The starting design is a 113-residue nanobody modelled against a bacterial toxin of the BrnT family. It sits across a helix, neighbouring strands and a loop of the target, using all three complementarity-determining regions (CDRs) and part of its framework.

Target sequence: MKIEKVVIPAGIENKIESKHNVRVNEIRQALINEPRIRFAEKGNVKGNDVYVAFGRTFGGRYLSVFFVYKPENKTGIVISARDMTKKERKAYGKK

Starting nanobody: EVQLVESGGGVVQPGGSLRLSCVASRINVRNAFMAWYRQTPGNQRDWLATIDTEGEKLYADSVKGRFTVSRDNAKNTVYLQMNSLRPEDTALYYCRDDVYDYWGQGTLVTVSS

Structure prediction before any mutation:
């Protein structure tokens, strides 16, 4: 999967920041810094499904970033982000 | 094709109330990040409120305590209850699916004496 564009809608950005204290720059960093991407669930629109990216910010924060992928324009639409769980961090380290 | 249709706009006096509706087709509002925006001439669309897939509600500071977003999953409809309306709330109001970037056509709200 190649992600050429990342979009974070305003309402979603506000939710992520208020609930998880994750900033836009941290989300963008986690998506470009060698992320491990997994299918999460089917999306609301056929062909645009939900994935999770396990990635690290440049400051060393481990994030799970949930996004809808639009393959037609290689765009990730962020719908959630949070710190990795302990299990996710362990799996991310093993590659 | 996804379609969003807003209704409920109109002319109201300052201090009045209106309830806007957004009926969705070809998507389920239950599984969507639905949002309300407004636009005045010559300006960008301003985000007002979001209701997420878990039913959590978020508001812009300019409308907190006056506007309430909600949804009725059985009717596949999202609402914006607008109370204590002010002249500066005069705008074209849009419903949007924030994730898939679908917009309604808008419904006009005019607040004037």
């Amino acid at each position: 999967m190649k992600i050429e564009k990342v979009v974070i809608p305003a309402g979603i950005e506000n939710k992520i920041e208020s609930k998880h204290n994750v900033r836009v720059n941290e989300i963008r960093q986690a998506l470009i810094n060698e992320p491990r991407i997994r299918f999460a669930e089917k999306g609301n629109v056929k062909g645009n499904d939900v994935y999770v990216a396990f990635g690290r910010t440049f400051g060393g924060r481990y994030l799970s970033v949930f996004f809808v992928y639009k393959p037609e324009n290689k765009t990730g639409i962020v719908i959630s982000a949070r710190d990795m769980t302990k299990k996710e961090r362990k799996a991310y380290g093993k590659k | 094709e996804v379609q969003l249709v807003e209704s409920g706009g109109g002319v109201v006096q300052p201090g009045g109330s209106l309830r806007l509706s957004c009926v969705a087709s070809r998507i389920n509002v239950r599984n969507a990040f639905m949002a309300w925006y407004r636009q005045t001439p010559g300006n960008q669309r301003d985000w007002l409120a979001t209701i997420d897939t878990e039913g959590e509600k978020l508001y812009a500071d300019s409308v907190k305590g006056r506007f309430t977003v909600s949804r009725d999953n059985a009717k596949n409809t999202v609402y914006l209850q607008m109370n204590s309306l002010r002249p500066e709330d005069t705008a074209l109001y849009y419903c949007r699916d924030d994730v898939y970037d679908y917009w309604g056509q808008g419904t006009l709200v005019t607040v004037s004496s």

Residues are numbered sequentially along each chain, not by an antibody scheme. Every structure here is a prediction, and every effect comes from comparing computed interfaces, with nothing measured.

In the binder's CDR3, D98 rests on target P9, and V99 lies against the hydrophobic strand residues V68, I77 and I79. Binder Y100 packs against target N44, V45, N48 and V68 and hydrogen-bonds to the backbone of N44 and N48, while its own backbone bonds to target K70. In CDR1, F33 covers target I12 and I79, and the backbone of N31 bonds to target N44.

Along the target helix, framework W47 meets A10, G11 and N14. From CDR2, D52 and L58 lean on target K15, with D52 also forming a salt bridge to it, and E56 pairs with target K19. Each mutant is compared with the parent sequence, meaning the best design up to that point.

## Mutant 1: Y102S

Y102S, in CDR3, gives a predicted loss of binding. The tyrosine has no steady contact with the target, yet with serine the nanobody cannot be placed confidently. Direct contacts do not explain this, though the ring may help support the shape of CDR3. The parent sequence keeps Y102.

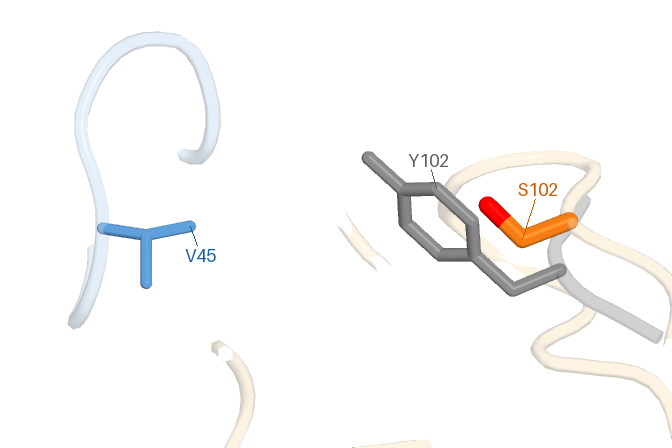
Binder Y102S is shown with target V45, with the old side chain in gray, the new one in orange and the target in blue. Each close-up shows one of several predicted models, with close polar atoms joined by dashes; the text counts only contacts that most of the models share.

## Mutant 2: D98V

With D98V in CDR3, predicted binding is weaker. Aspartate lies against target P9, and a hydrophobic valine might seem a natural partner for a proline ring. However, the mutant has no reliable pose from which to read new contacts. Aspartate's charge or shape may matter more than simple packing, and D98 stays.

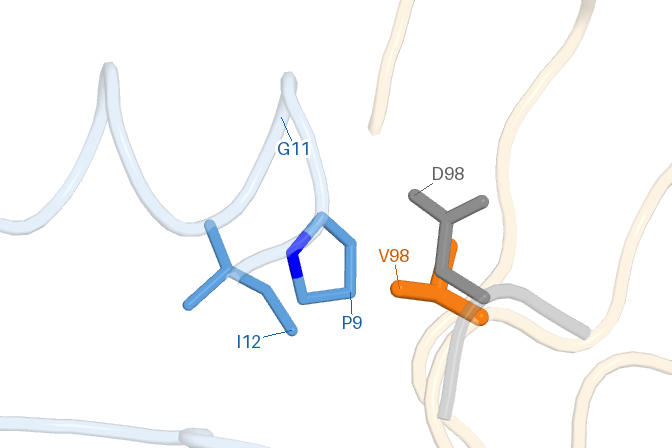
D98V is laid onto the parent's pose beside target P9, G11 and I12.

## Mutant 3: N31S

N31S, in CDR1, leaves predicted binding essentially unchanged. The backbone hydrogen bond to target N44 survives, and the serine side chain adds a bond to the same residue. A new hydrogen bond can be worth little when it replaces bonds to water, which may be the case here. The mutation is not carried forward.

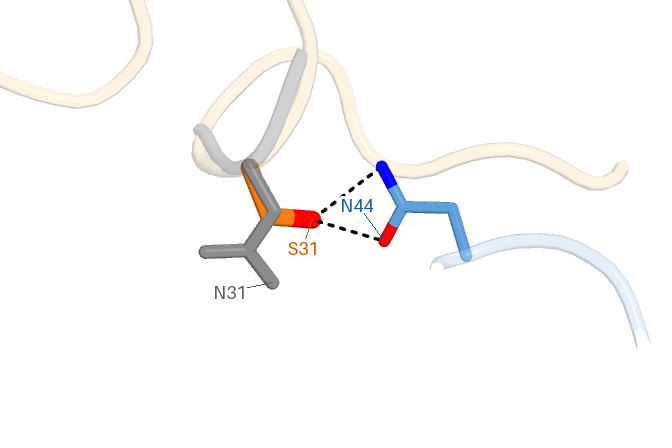
Binder N31S is shown next to target N44.

## Mutant 4: Y100K

Predicted binding is reduced by Y100K in CDR3. Tyrosine packs between the target's loop and V68 while bonding to the backbone of N44 and N48. With lysine, the placement of the binder becomes uncertain. A flexible, charged chain probably cannot stand in for a flat ring tipped with a hydroxyl, and Y100 is retained.

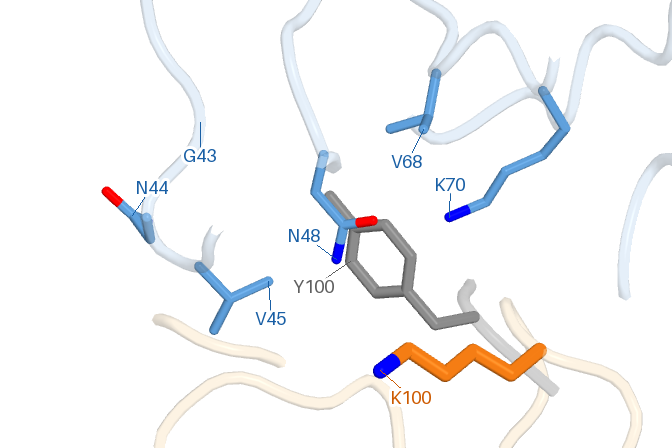
Y100K is shown among target G43, N44, V45, N48, V68 and K70.

## Mutant 5: N31H and D98Y

Together, N31H in CDR1 and D98Y in CDR3 produce a predicted loss. In the parent sequence these positions meet target N44 and P9, respectively, but the mutant settles into no dependable arrangement. Both new side chains are bulkier, and either or both could be responsible. Neither mutation is kept.

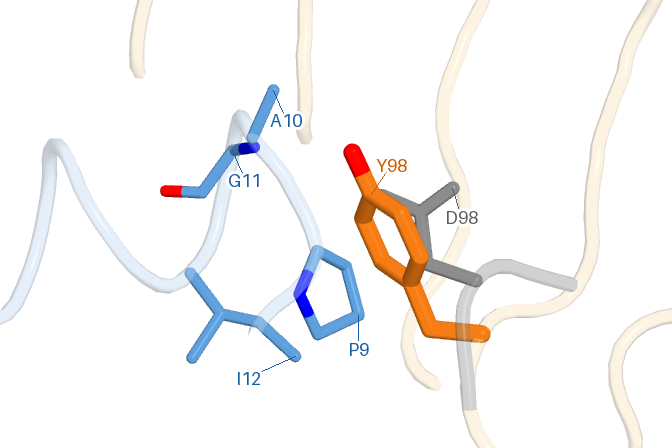
D98Y is overlaid on the parent's pose near target P9, A10, G11 and I12.

## Mutant 6: Y100V

Y100V weakens predicted binding. Valine is hydrophobic, but it is much shorter than tyrosine and has no hydroxyl to offer the backbone of target N44 and N48. The complex is too uncertain to show what it touches instead. Hydrophobic character alone seems insufficient at this CDR3 position, and the parent sequence stands.

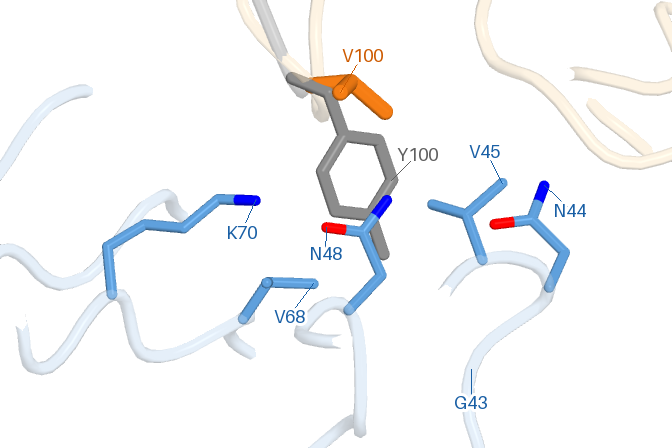
Y100V is shown with the target loop around N44, along with V68 and K70.

## Mutant 7: D98N

The CDR3 mutation D98N brings a predicted loss. Asparagine is nearly the same size as the aspartate that rests on target P9, yet the binder again lacks a trustworthy pose. Taken with D98V, this suggests that the negative charge matters, although no salt bridge to the target accounts for it. Aspartate remains in place.

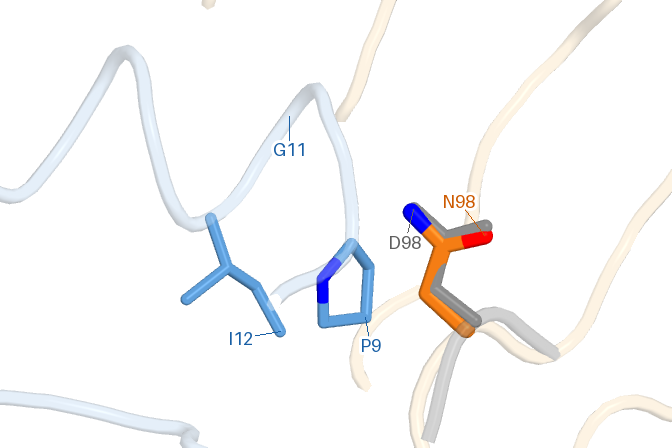
D98N is superimposed on the parent's pose, with target P9, G11 and I12.

## Mutant 8: A32S and T53K

With A32S in CDR1 and T53K in CDR2, predicted binding is stronger. Position 32 only grazes target N44, whether it holds alanine or serine. T53 has no consistent partner, whereas the longer, positively charged K53 reaches target E41 and forms a salt bridge.

That new pairing is a plausible explanation, but neither mutation is tested alone, so their contributions cannot be separated. Both enter the parent sequence.

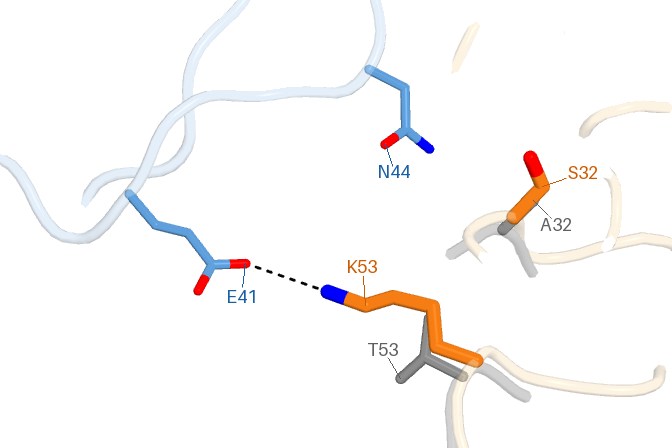
A32S and T53K are shown with target E41 and N44.

## Mutant 9: V99I

V99I, in CDR3, reduces predicted binding. Valine touches target V68, I77 and I79, while isoleucine keeps V68 and I79 but loses I77. Next door, binder Y100 also loses its hydrogen bond to the backbone of target N48. The extra carbon appears to shift a closely fitted stretch of CDR3, so even a conservative change can disturb a neighbour. V99 stays.

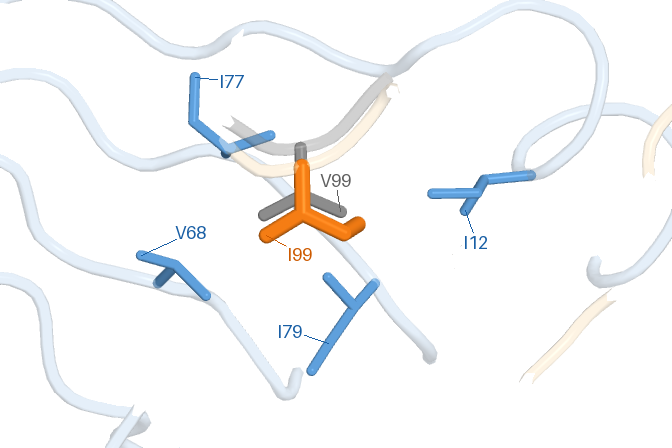
V99I is shown against target I12, V68, I77 and I79.

## Mutant 10: V99F

A large predicted loss follows from V99F. Where valine fits against target V68, I77 and I79, phenylalanine leaves the nanobody without a convincing docked position. Alongside V99I, this points to a size limit: the patch is hydrophobic, but seems to have little room beyond a valine. The mutation is discarded.

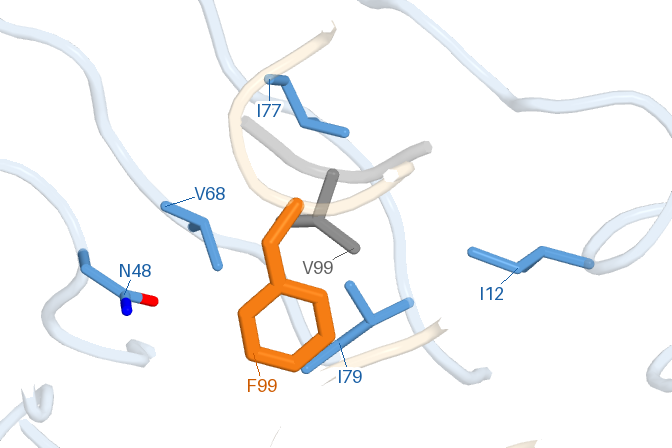
V99F is shown with target I12, N48, V68, I77 and I79.

## Mutant 11: E56D

Predicted binding improves with E56D in CDR2. The glutamate, which pairs with target K19 in the starting model, pairs with K15 in the current parent sequence. Aspartate forms salt bridges with K15 and K19 at once. The charge is the same, so the shorter side chain probably positions it better between these helix lysines. D56 is carried forward with S32 and K53.

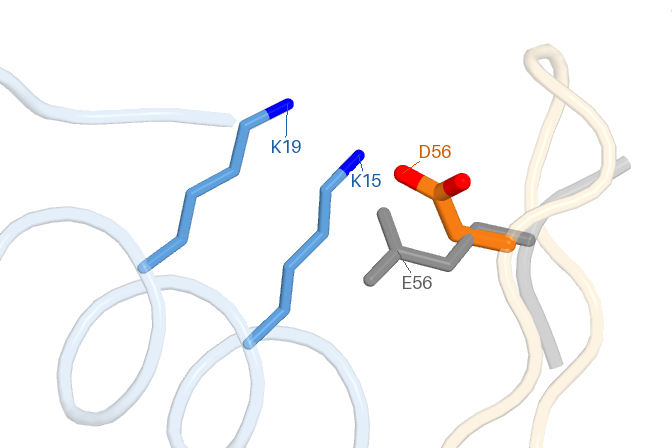
E56D is shown beside target K15 and K19.

## Mutant 12: F33V

F33V, in CDR1, makes predicted binding weaker. Phenylalanine spans target I12 and I79, but valine reaches only I12. Elsewhere, binder V99 loses target I77 and binder Y100 loses its bond to the N48 backbone, although binder L58 gains a contact with target N14. The ring may both cover hydrophobic surface and help seat CDR3. The parent sequence retains F33.

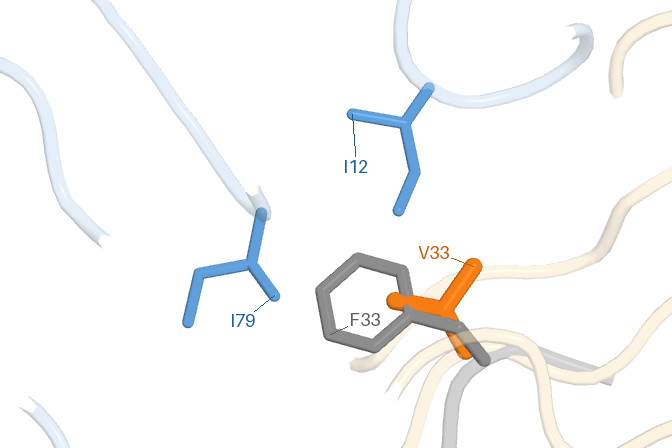
F33V is shown with target I12 and I79.

## Mutant 13: Y100N

For Y100N in CDR3, the result is a predicted loss. Asparagine hydrogen-bonds to target K70, but gives up tyrosine's packing against N44, V45 and V68 and its bonds to the loop backbone. Binder N31 gains packing against target N44, while binder V99 loses target I79. A small polar side chain apparently cannot fill the ring's place, and the mutation is dropped.

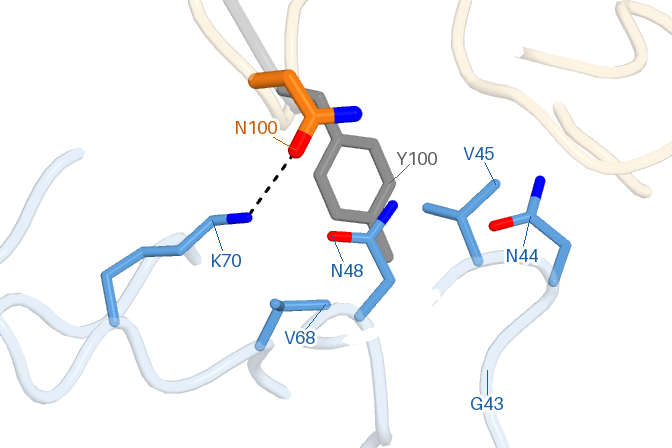
Y100N is shown amid target G43, N44, V45, N48, V68 and K70.

## Mutant 14: L58N

L58N, in CDR2, yields a large predicted gain. Leucine and asparagine both lie against target K15, so the contacts do not explain the difference. One possibility is that an amide suits this polar stretch of the target helix, which includes N14, K15 and S18, better than a hydrocarbon does. N58 joins the parent sequence.

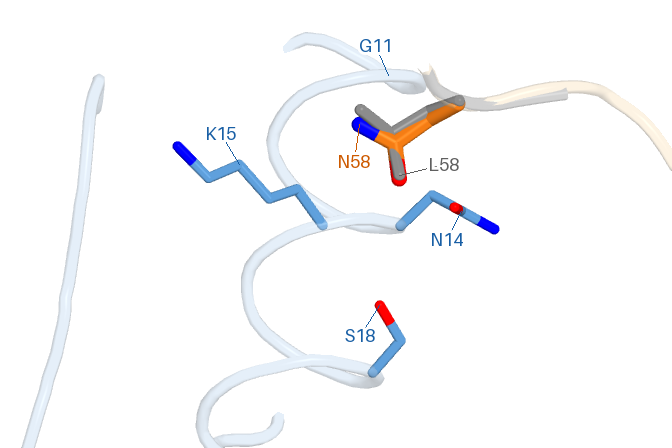
L58N is shown alongside target G11, N14, K15 and S18.

## Mutant 15: Y100R

Predicted binding is much weaker with Y100R in CDR3. Arginine makes a hydrogen bond to target N44, but tyrosine's bonds to the N44 and N48 backbone and its packing against N44, V45 and V68 are gone. Binder V99 also loses target I79. As with lysine, valine and asparagine, the likely problem is that the replacement cannot combine ring packing with a well-placed hydroxyl. Y100 stays.

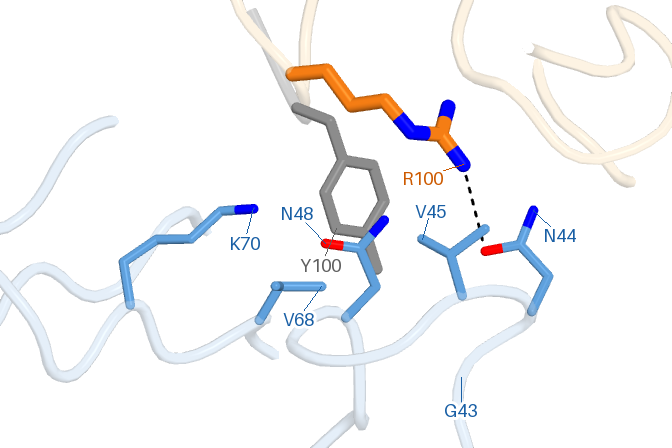
Y100R is shown near target G43, N44, V45, N48, V68 and K70.

## Mutant 16: D56N

D56N, in CDR2, leads to a predicted loss. Aspartate packs against target K15 and forms salt bridges with K15 and K19, while the similarly sized but neutral asparagine only brushes them. Read with E56D, this suggests that the position benefits from both a negative charge and a short reach. D56 is kept.

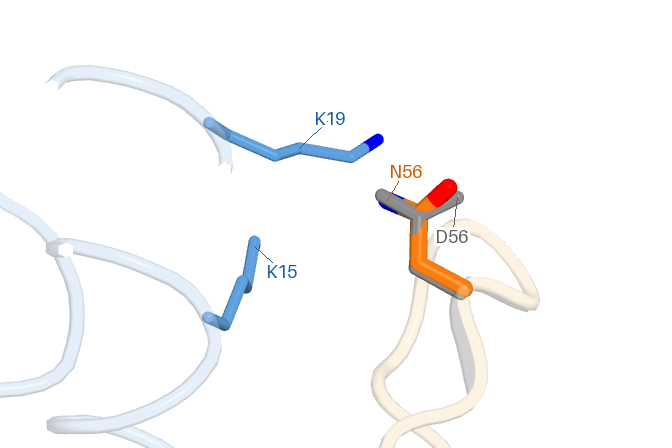
D56N is shown with target K15 and K19.

## The resulting design

The best design overall carries A32S, T53K, E56D and L58N. Its predicted binding is far stronger than that of the starting nanobody, and its interface is modelled with confidence.

Final nanobody: EVQLVESGGGVVQPGGSLRLSCVASRINVRNSFMAWYRQTPGNQRDWLATIDKEGDKNYADSVKGRFTVSRDNAKNTVYLQMNSLRPEDTALYYCRDDVYDYWGQGTLVTVSS

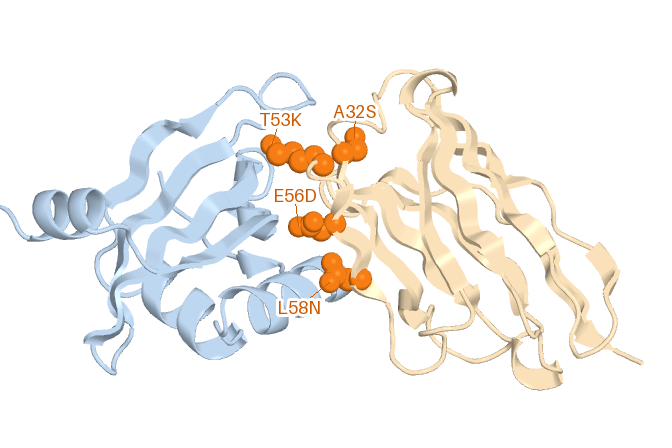
The whole final complex is shown with the target in pale blue, the binder in pale orange and the side chains that differ from the start as orange spheres.

## What this target wants from a binder

At the hydrophobic patch formed by target I12, V68, I77 and I79, the predictions favor a close fit, with a broad phenylalanine at binder position 33 and a compact valine at 99. Beside them, tyrosine at 100 is preferred over every replacement tried, packing against the target loop and bonding to its backbone. The predictions also favor keeping binder D98 and Y102, though their contacts do not reveal why. Position 31 bonds through its backbone and accepts asparagine or serine. Framework W47 lies on the helix, but its importance is untested.

In CDR2, the predictions favor polar and complementary side chains: a short acid at 56 for target K15 and K19, next to the unchanged D52, and asparagine in place of leucine at 58. Lysine at 53, facing target E41, is favored as tested together with serine at 32. The changes to avoid, by these predictions, are enlarging V99, shrinking F33, removing the ring of Y100 or Y102, and neutralizing D56 or D98.